# Reading side-chain swaps in a minibinder against a PAS fold-4 protein

The starting design is a 90-residue minibinder aimed at a PAS fold-4 domain-containing protein from Rhodospirillales.

Target sequence: MSPEATRFAQACLALRNEGLLRKAAFRAENLPVDLLPNVAILDWAPPENLRVRLAGTALCTSYGRDITGLDVLDLPSGLPPEHNRDALMQALRTPDLTAHLVSFQHGGMTVAYERLAHPLVDTEGTARWLAVWVKLRPGLTRTVFMGLVGED

Starting binder sequence: MSEPRTREYSLTIGANGVPTARFYDPDGTERARLDGLAPDPDIDPEPVDAGLEDMEDFVEALLAARPDSPALARALRAVRRARRAVRRLL

The binder lays its first strand alongside a target strand, with backbone hydrogen bonds from binder Leu11 and Ile13 to target Ala99 and Leu97. On the binder's first helix, Phe58 rests among target Met1, Thr6, Ala9, Ala99 and Leu116, while Asp54 forms a salt bridge with target Arg137. The binder's second strand adds contacts with target His83 and Gln90.

All structures and binding effects here come from computer models, not from experiments. Each design makes its swaps in the template, the best binder up to that point, and is compared with it.

## Design 1: threonine 6 to leucine, leucine 62 to serine

Swapping threonine 6 to leucine and leucine 62 to serine decreases predicted affinity. In the template, binder Thr6 on the first strand only grazes target Ser103 and Phe104, and Leu62 on the first helix leans against target Ala9. The variant cannot be placed reliably on the target. Serine may be too small and polar to cover Ala9, but either swap could be responsible. Neither is kept.

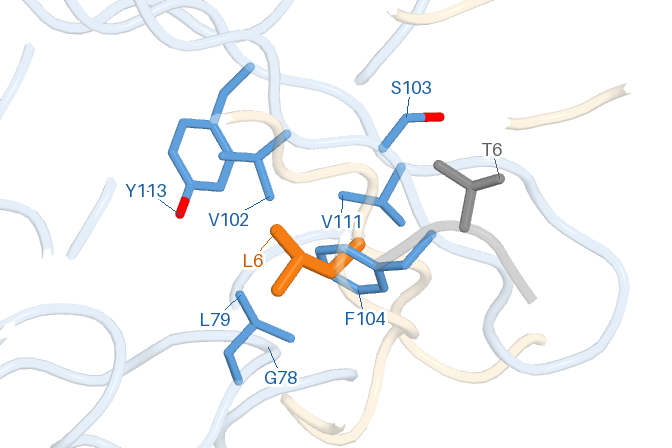
Threonine 6 to leucine, overlaid on the template's pose near target Ser103 and Phe104, with the old side chain gray, the new one orange and target residues blue. Dashes in these pictures mark polar contacts in a single prediction; only those that persist from model to model count as bonds in the text.

## Design 2: leucine 11 to valine

With leucine 11 changed to valine, predicted affinity decreases. Binder Leu11 pairs its backbone with target Ala99, whereas the valine variant finds no dependable binding position. Valine can make the same backbone bond, so that contact does not explain the loss. The template keeps leucine.

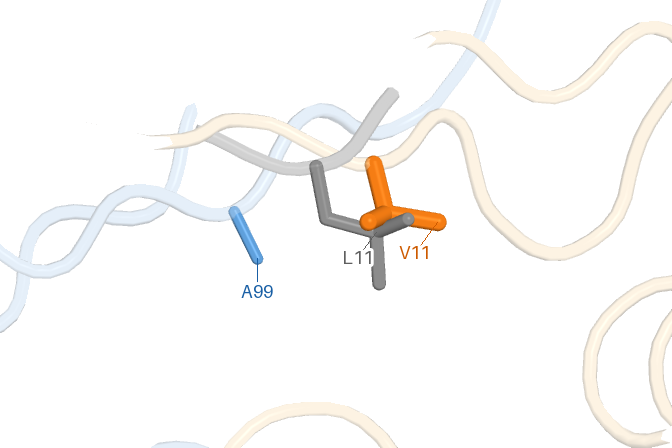
Leucine 11 to valine, beside target Ala99.

## Design 3: phenylalanine 58 to isoleucine

Predicted affinity decreases on swapping phenylalanine 58 to isoleucine. The binder's ring spans a largely nonpolar patch where the target's first helix meets its strands, and without it the model cannot settle on a docked arrangement. Isoleucine is hydrophobic too, but probably lacks the reach and flat face to cover this surface. The swap is dropped.

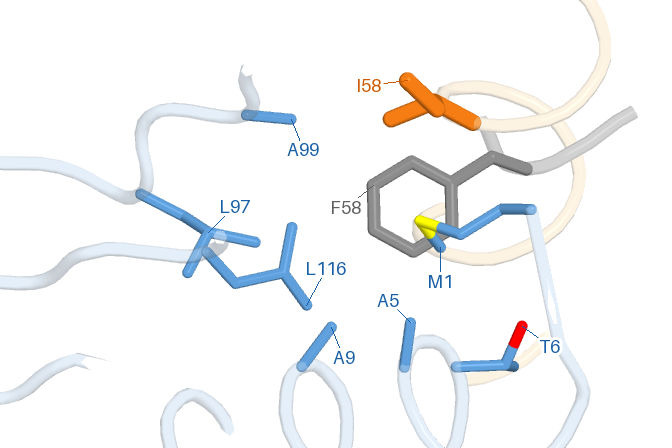
Phenylalanine 58 to isoleucine, among target Met1, Thr6, Ala9, Ala99 and Leu116.

## Design 4: aspartate 54 to glutamate

Swapping aspartate 54 to glutamate increases predicted affinity greatly. Binder Glu54 keeps the salt bridge to target Arg137 and adds a hydrogen bond to the backbone of target Met1. One extra methylene seems to let the carboxylate serve both partners, despite lying near the like charge of target Glu114.

The whole binder also shifts. Its Arg5 now pairs backbones with target Gln105, and its Thr6 hydrogen-bonds to the backbone of target Gly78 and sits against Phe104. Binder Glu8 gives up a salt bridge with target Arg115. Some of the gain may therefore come from the longer strand pairing. This design becomes the template.

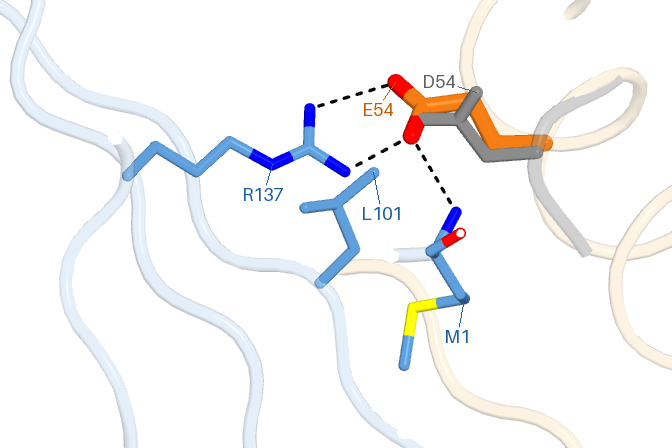
Aspartate 54 to glutamate, with target Met1, Leu101 and Arg137.

## Design 5: isoleucine 13 to tyrosine, arginine 66 to tryptophan

Together, isoleucine 13 to tyrosine and arginine 66 to tryptophan bring a large decrease in predicted affinity. Both are binder loop positions: Ile13 touches target Leu97 and bonds to its backbone, while Arg66 lies against target Leu13. The variant's placement is uncertain. A bulky ring may crowd either site, though the effects cannot be separated. The template stands.

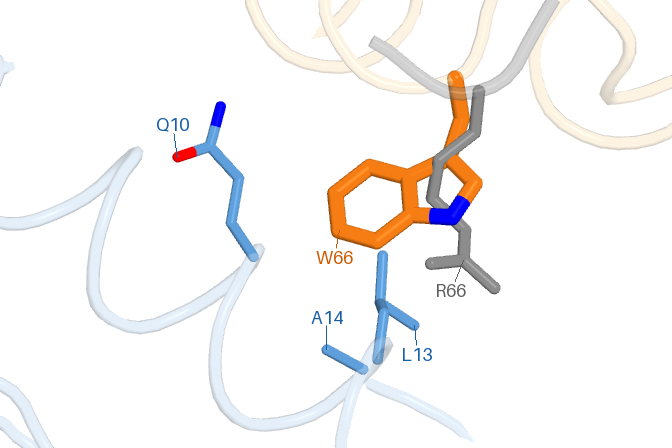
Arginine 66 to tryptophan, near target Gln10, Leu13 and Ala14.

## Design 6: phenylalanine 58 to leucine

When phenylalanine 58 changes to leucine, predicted affinity decreases sharply. Binder Leu58 still reaches target Met1 and Thr6, but no longer Ala9, Ala99 or Leu116. The contacts that binder Arg5 and Thr6 gained in design 4 vanish too, and new ones elsewhere, including the restored salt bridge from binder Glu8 to target Arg115, do not compensate. Like isoleucine, leucine appears to underfill the patch. Phenylalanine stays.

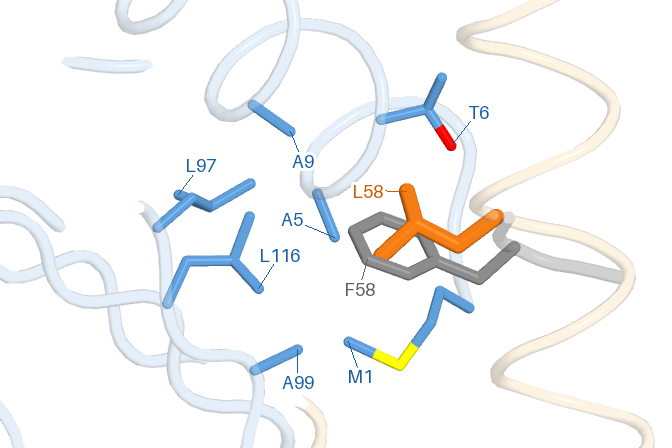
Phenylalanine 58 to leucine, surrounded by target Met1, Thr6, Ala9, Ala99 and Leu116.

## Design 7: leucine 11 to alanine, isoleucine 43 to valine

Predicted affinity decreases steeply with leucine 11 to alanine and isoleucine 43 to valine. Binder Ala11 keeps the backbone bond to target Ala99, and loop position 43 has no lasting target contact before or after. Elsewhere, binder Arg5, Thr6 and Gly14 lose hydrogen bonds to target Gln105, Gly78 and Asp96, while binder Gly28 gains one to target His83. Read with design 2, this suggests that leucine's bulk helps position the strand, although the second swap may contribute. Both are discarded.

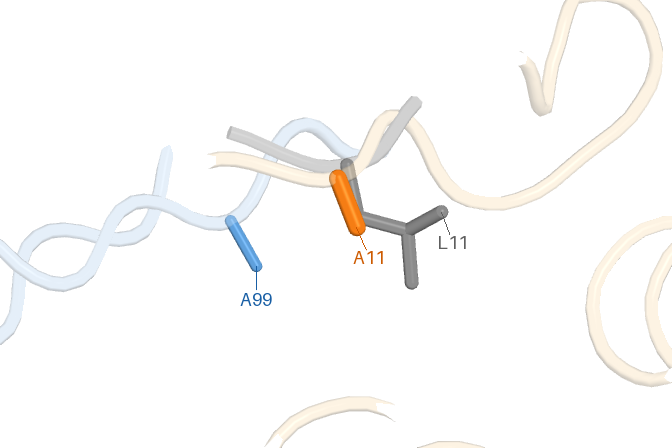
Leucine 11 to alanine, next to target Ala99.

## Design 8: glycine 51 to alanine

Changing glycine 51 to alanine increases predicted affinity. Either residue only brushes target Leu101, and binder Gly14 loses its hydrogen bond to target Asp96, so the contacts do not account for the gain. Alanine favors helices more than glycine does and may steady the binder helix that carries Glu54 and Phe58. Ala51 joins the template.

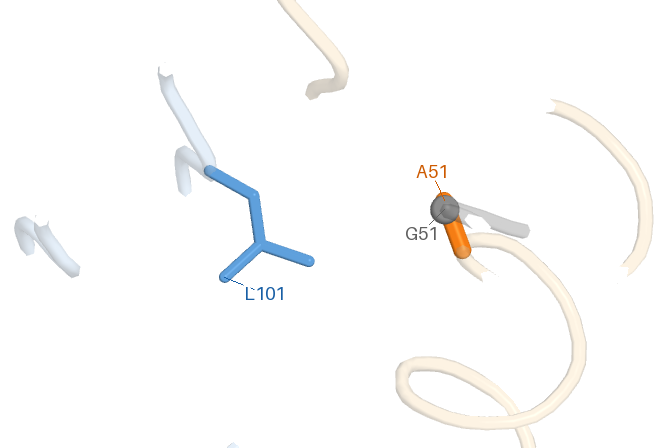
Glycine 51 to alanine, near target Leu101.

## Design 9: arginine 5 to tyrosine, tyrosine 9 to valine

The pairing of arginine 5 to tyrosine with tyrosine 9 to valine increases predicted affinity. Both positions on the binder's first strand keep their backbone bonds, to target Gln105 and Leu101 respectively. Tyr5 additionally lies against Gln105, while Val9 gives up the old ring's contact with Leu101. Binder Glu8, Thr12 and Met55 gain contacts with target Val102, Thr98 and Ala99, in that order. Tyrosine offers a broad face and valine suits strands, so either may help. Both enter the template.

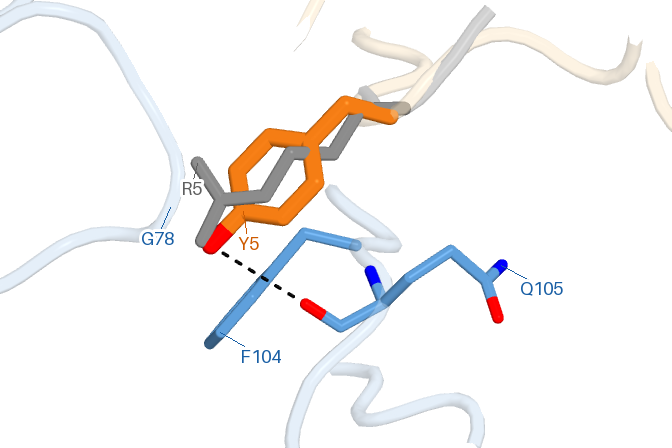
Arginine 5 to tyrosine, with target Gly78, Phe104 and Gln105.

## Design 10: leucine 62 to arginine

Swapping leucine 62 to arginine decreases predicted affinity by a wide margin. Binder Leu62 nestles against Ala9 and Gln10 on the target's first helix, but the arginine variant has no well-defined bound position. A long, charged side chain is probably hard to accommodate there. The serine in design 1 is also consistent with a preference for a nonpolar residue. Leucine remains.

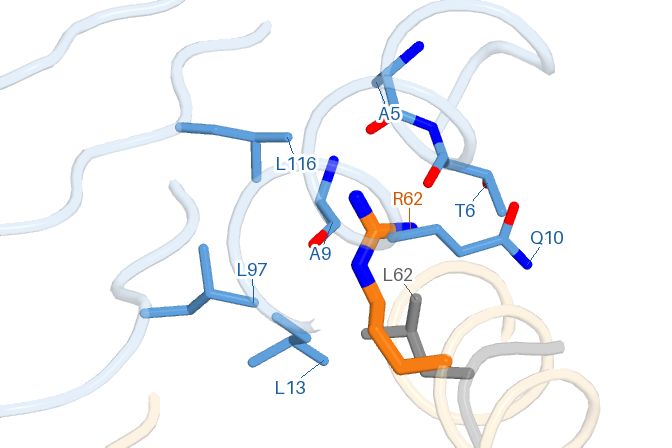
Leucine 62 to arginine, overlaid on the template's pose near target Ala9, Gln10 and Leu13.

## Design 11: alanine 71 to aspartate

Alanine 71 to aspartate leaves predicted affinity about the same. On the binder's second helix, Ala71 is just within reach of target Asp96, and the swap brings like charges together. Binder Arg7 loses a hydrogen bond to target Ser103, with minor rearrangements nearby. Water may screen the repulsion at this peripheral site. The template is unchanged.

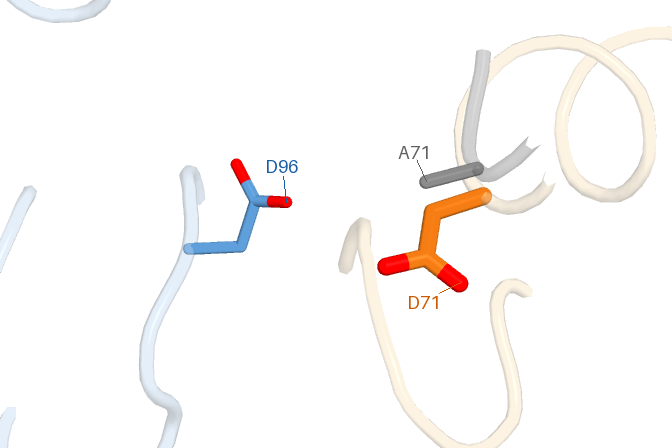
Alanine 71 to aspartate, near target Asp96.

## Design 12: threonine 12 to arginine

Predicted affinity hardly moves with threonine 12 to arginine. Binder Thr12 touches target Thr94 and Thr98, while arginine keeps Thr98 and exchanges Thr94 for Gln90. This strand position seems to have room for a longer side chain, but the charge finds no salt-bridge partner. Threonine is retained.

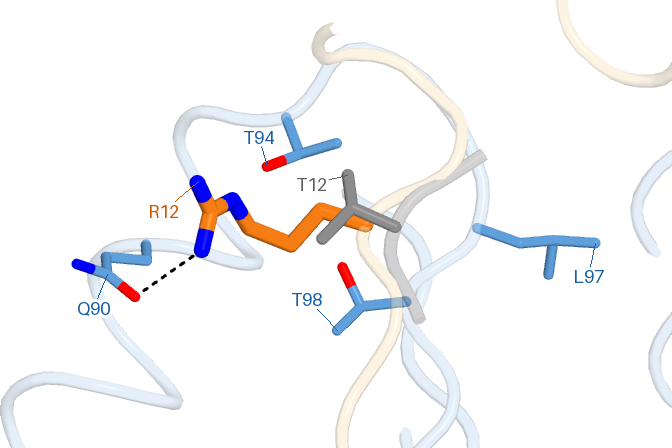
Threonine 12 to arginine, with target Gln90, Thr94, Leu97 and Thr98.

## Design 13: phenylalanine 58 to tyrosine

A large decrease in predicted affinity follows the swap of phenylalanine 58 to tyrosine. The template's ring contacts target Met1, Thr6, Ala9 and Leu116, whereas the variant cannot be docked with any certainty. The added hydroxyl may clash or be buried without a partner. With isoleucine and leucine also disfavored, the patch appears to select for both shape and nonpolar character. The swap is set aside.

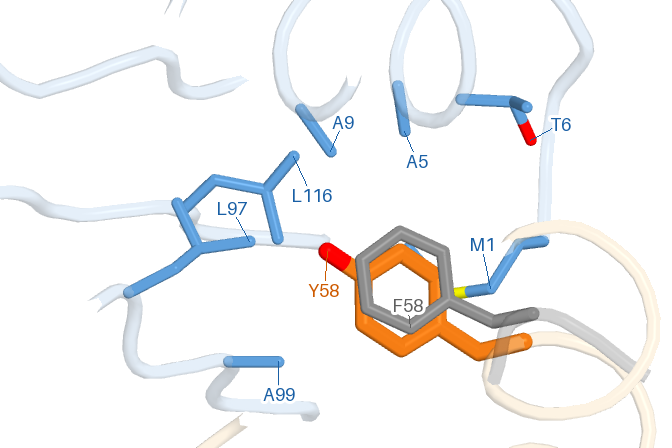
Phenylalanine 58 to tyrosine, amid target Met1, Thr6, Ala9 and Leu116.

## Design 14: glutamate 8 to histidine

With glutamate 8 swapped to histidine, predicted affinity is essentially level. Binder Glu8 hydrogen-bonds to target His83 and His100 and touches Leu79 and Val102. Histidine loses those bonds but fits against Leu79, His100 and Val102, so ring contact may offset the missing polar interactions. The template keeps glutamate.

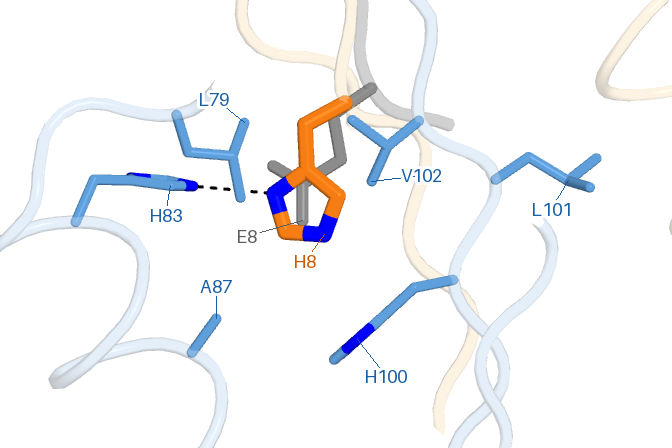
Glutamate 8 to histidine, among target Leu79, His83, His100 and Val102.

## Design 15: glutamate 54 to aspartate, arginine 66 to serine

Combining glutamate 54 to aspartate with arginine 66 to serine decreases predicted affinity. Binder Asp54 holds the salt bridge to target Arg137 but loses the bond to target Met1 and the contact with Leu101. Binder Ser66 no longer reaches target Leu13. The result agrees with design 4 on the value of glutamate's length, though serine may share the cost. Neither swap is adopted.

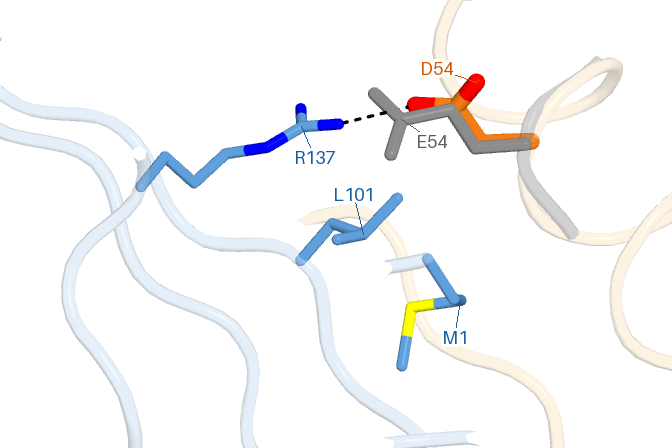
Glutamate 54 to aspartate, beside target Met1, Leu101 and Arg137.

## What this target wants from a binder

Design 9 is the best overall, with a confidently modelled interface and a large increase in predicted affinity over the start. It carries arginine 5 to tyrosine, tyrosine 9 to valine, glycine 51 to alanine and aspartate 54 to glutamate.

Final binder sequence: MSEPYTREVSLTIGANGVPTARFYDPDGTERARLDGLAPDPDIDPEPVDAALEEMEDFVEALLAARPDSPALARALRAVRRARRAVRRLL

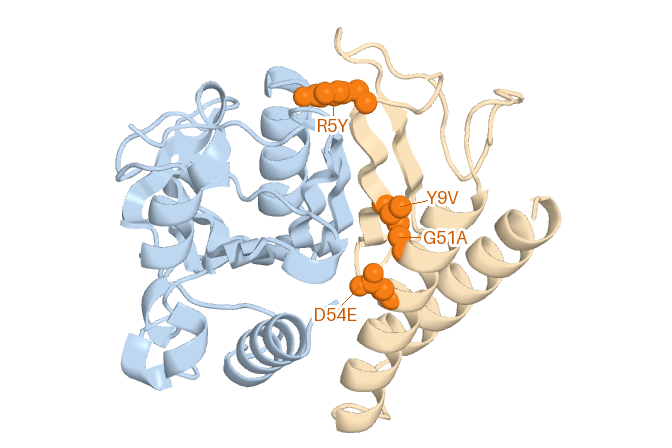
The final complex, with the target pale blue, the binder pale orange and side chains that differ from the start as orange spheres.

The predictions favor extended backbone pairing between binder residues 5 to 13 and target residues 97 to 105. Along that stretch, they prefer leucine at 11 and the combination of tyrosine at 5 with valine at 9. Binder positions 8 and 12, like 71 at the periphery, tolerate the swaps tried without gain.

On the binder's first helix, they favor alanine over glycine at 51 and an acidic side chain at 54 long enough to reach both target Arg137 and the Met1 backbone. They also favor phenylalanine at 58 to fill the nonpolar patch and leucine at 62 against the target's helix. The clearest things to avoid are a smaller side chain at 11, a shorter acid at 54, an aliphatic or hydroxyl-bearing replacement at 58, and arginine at 62.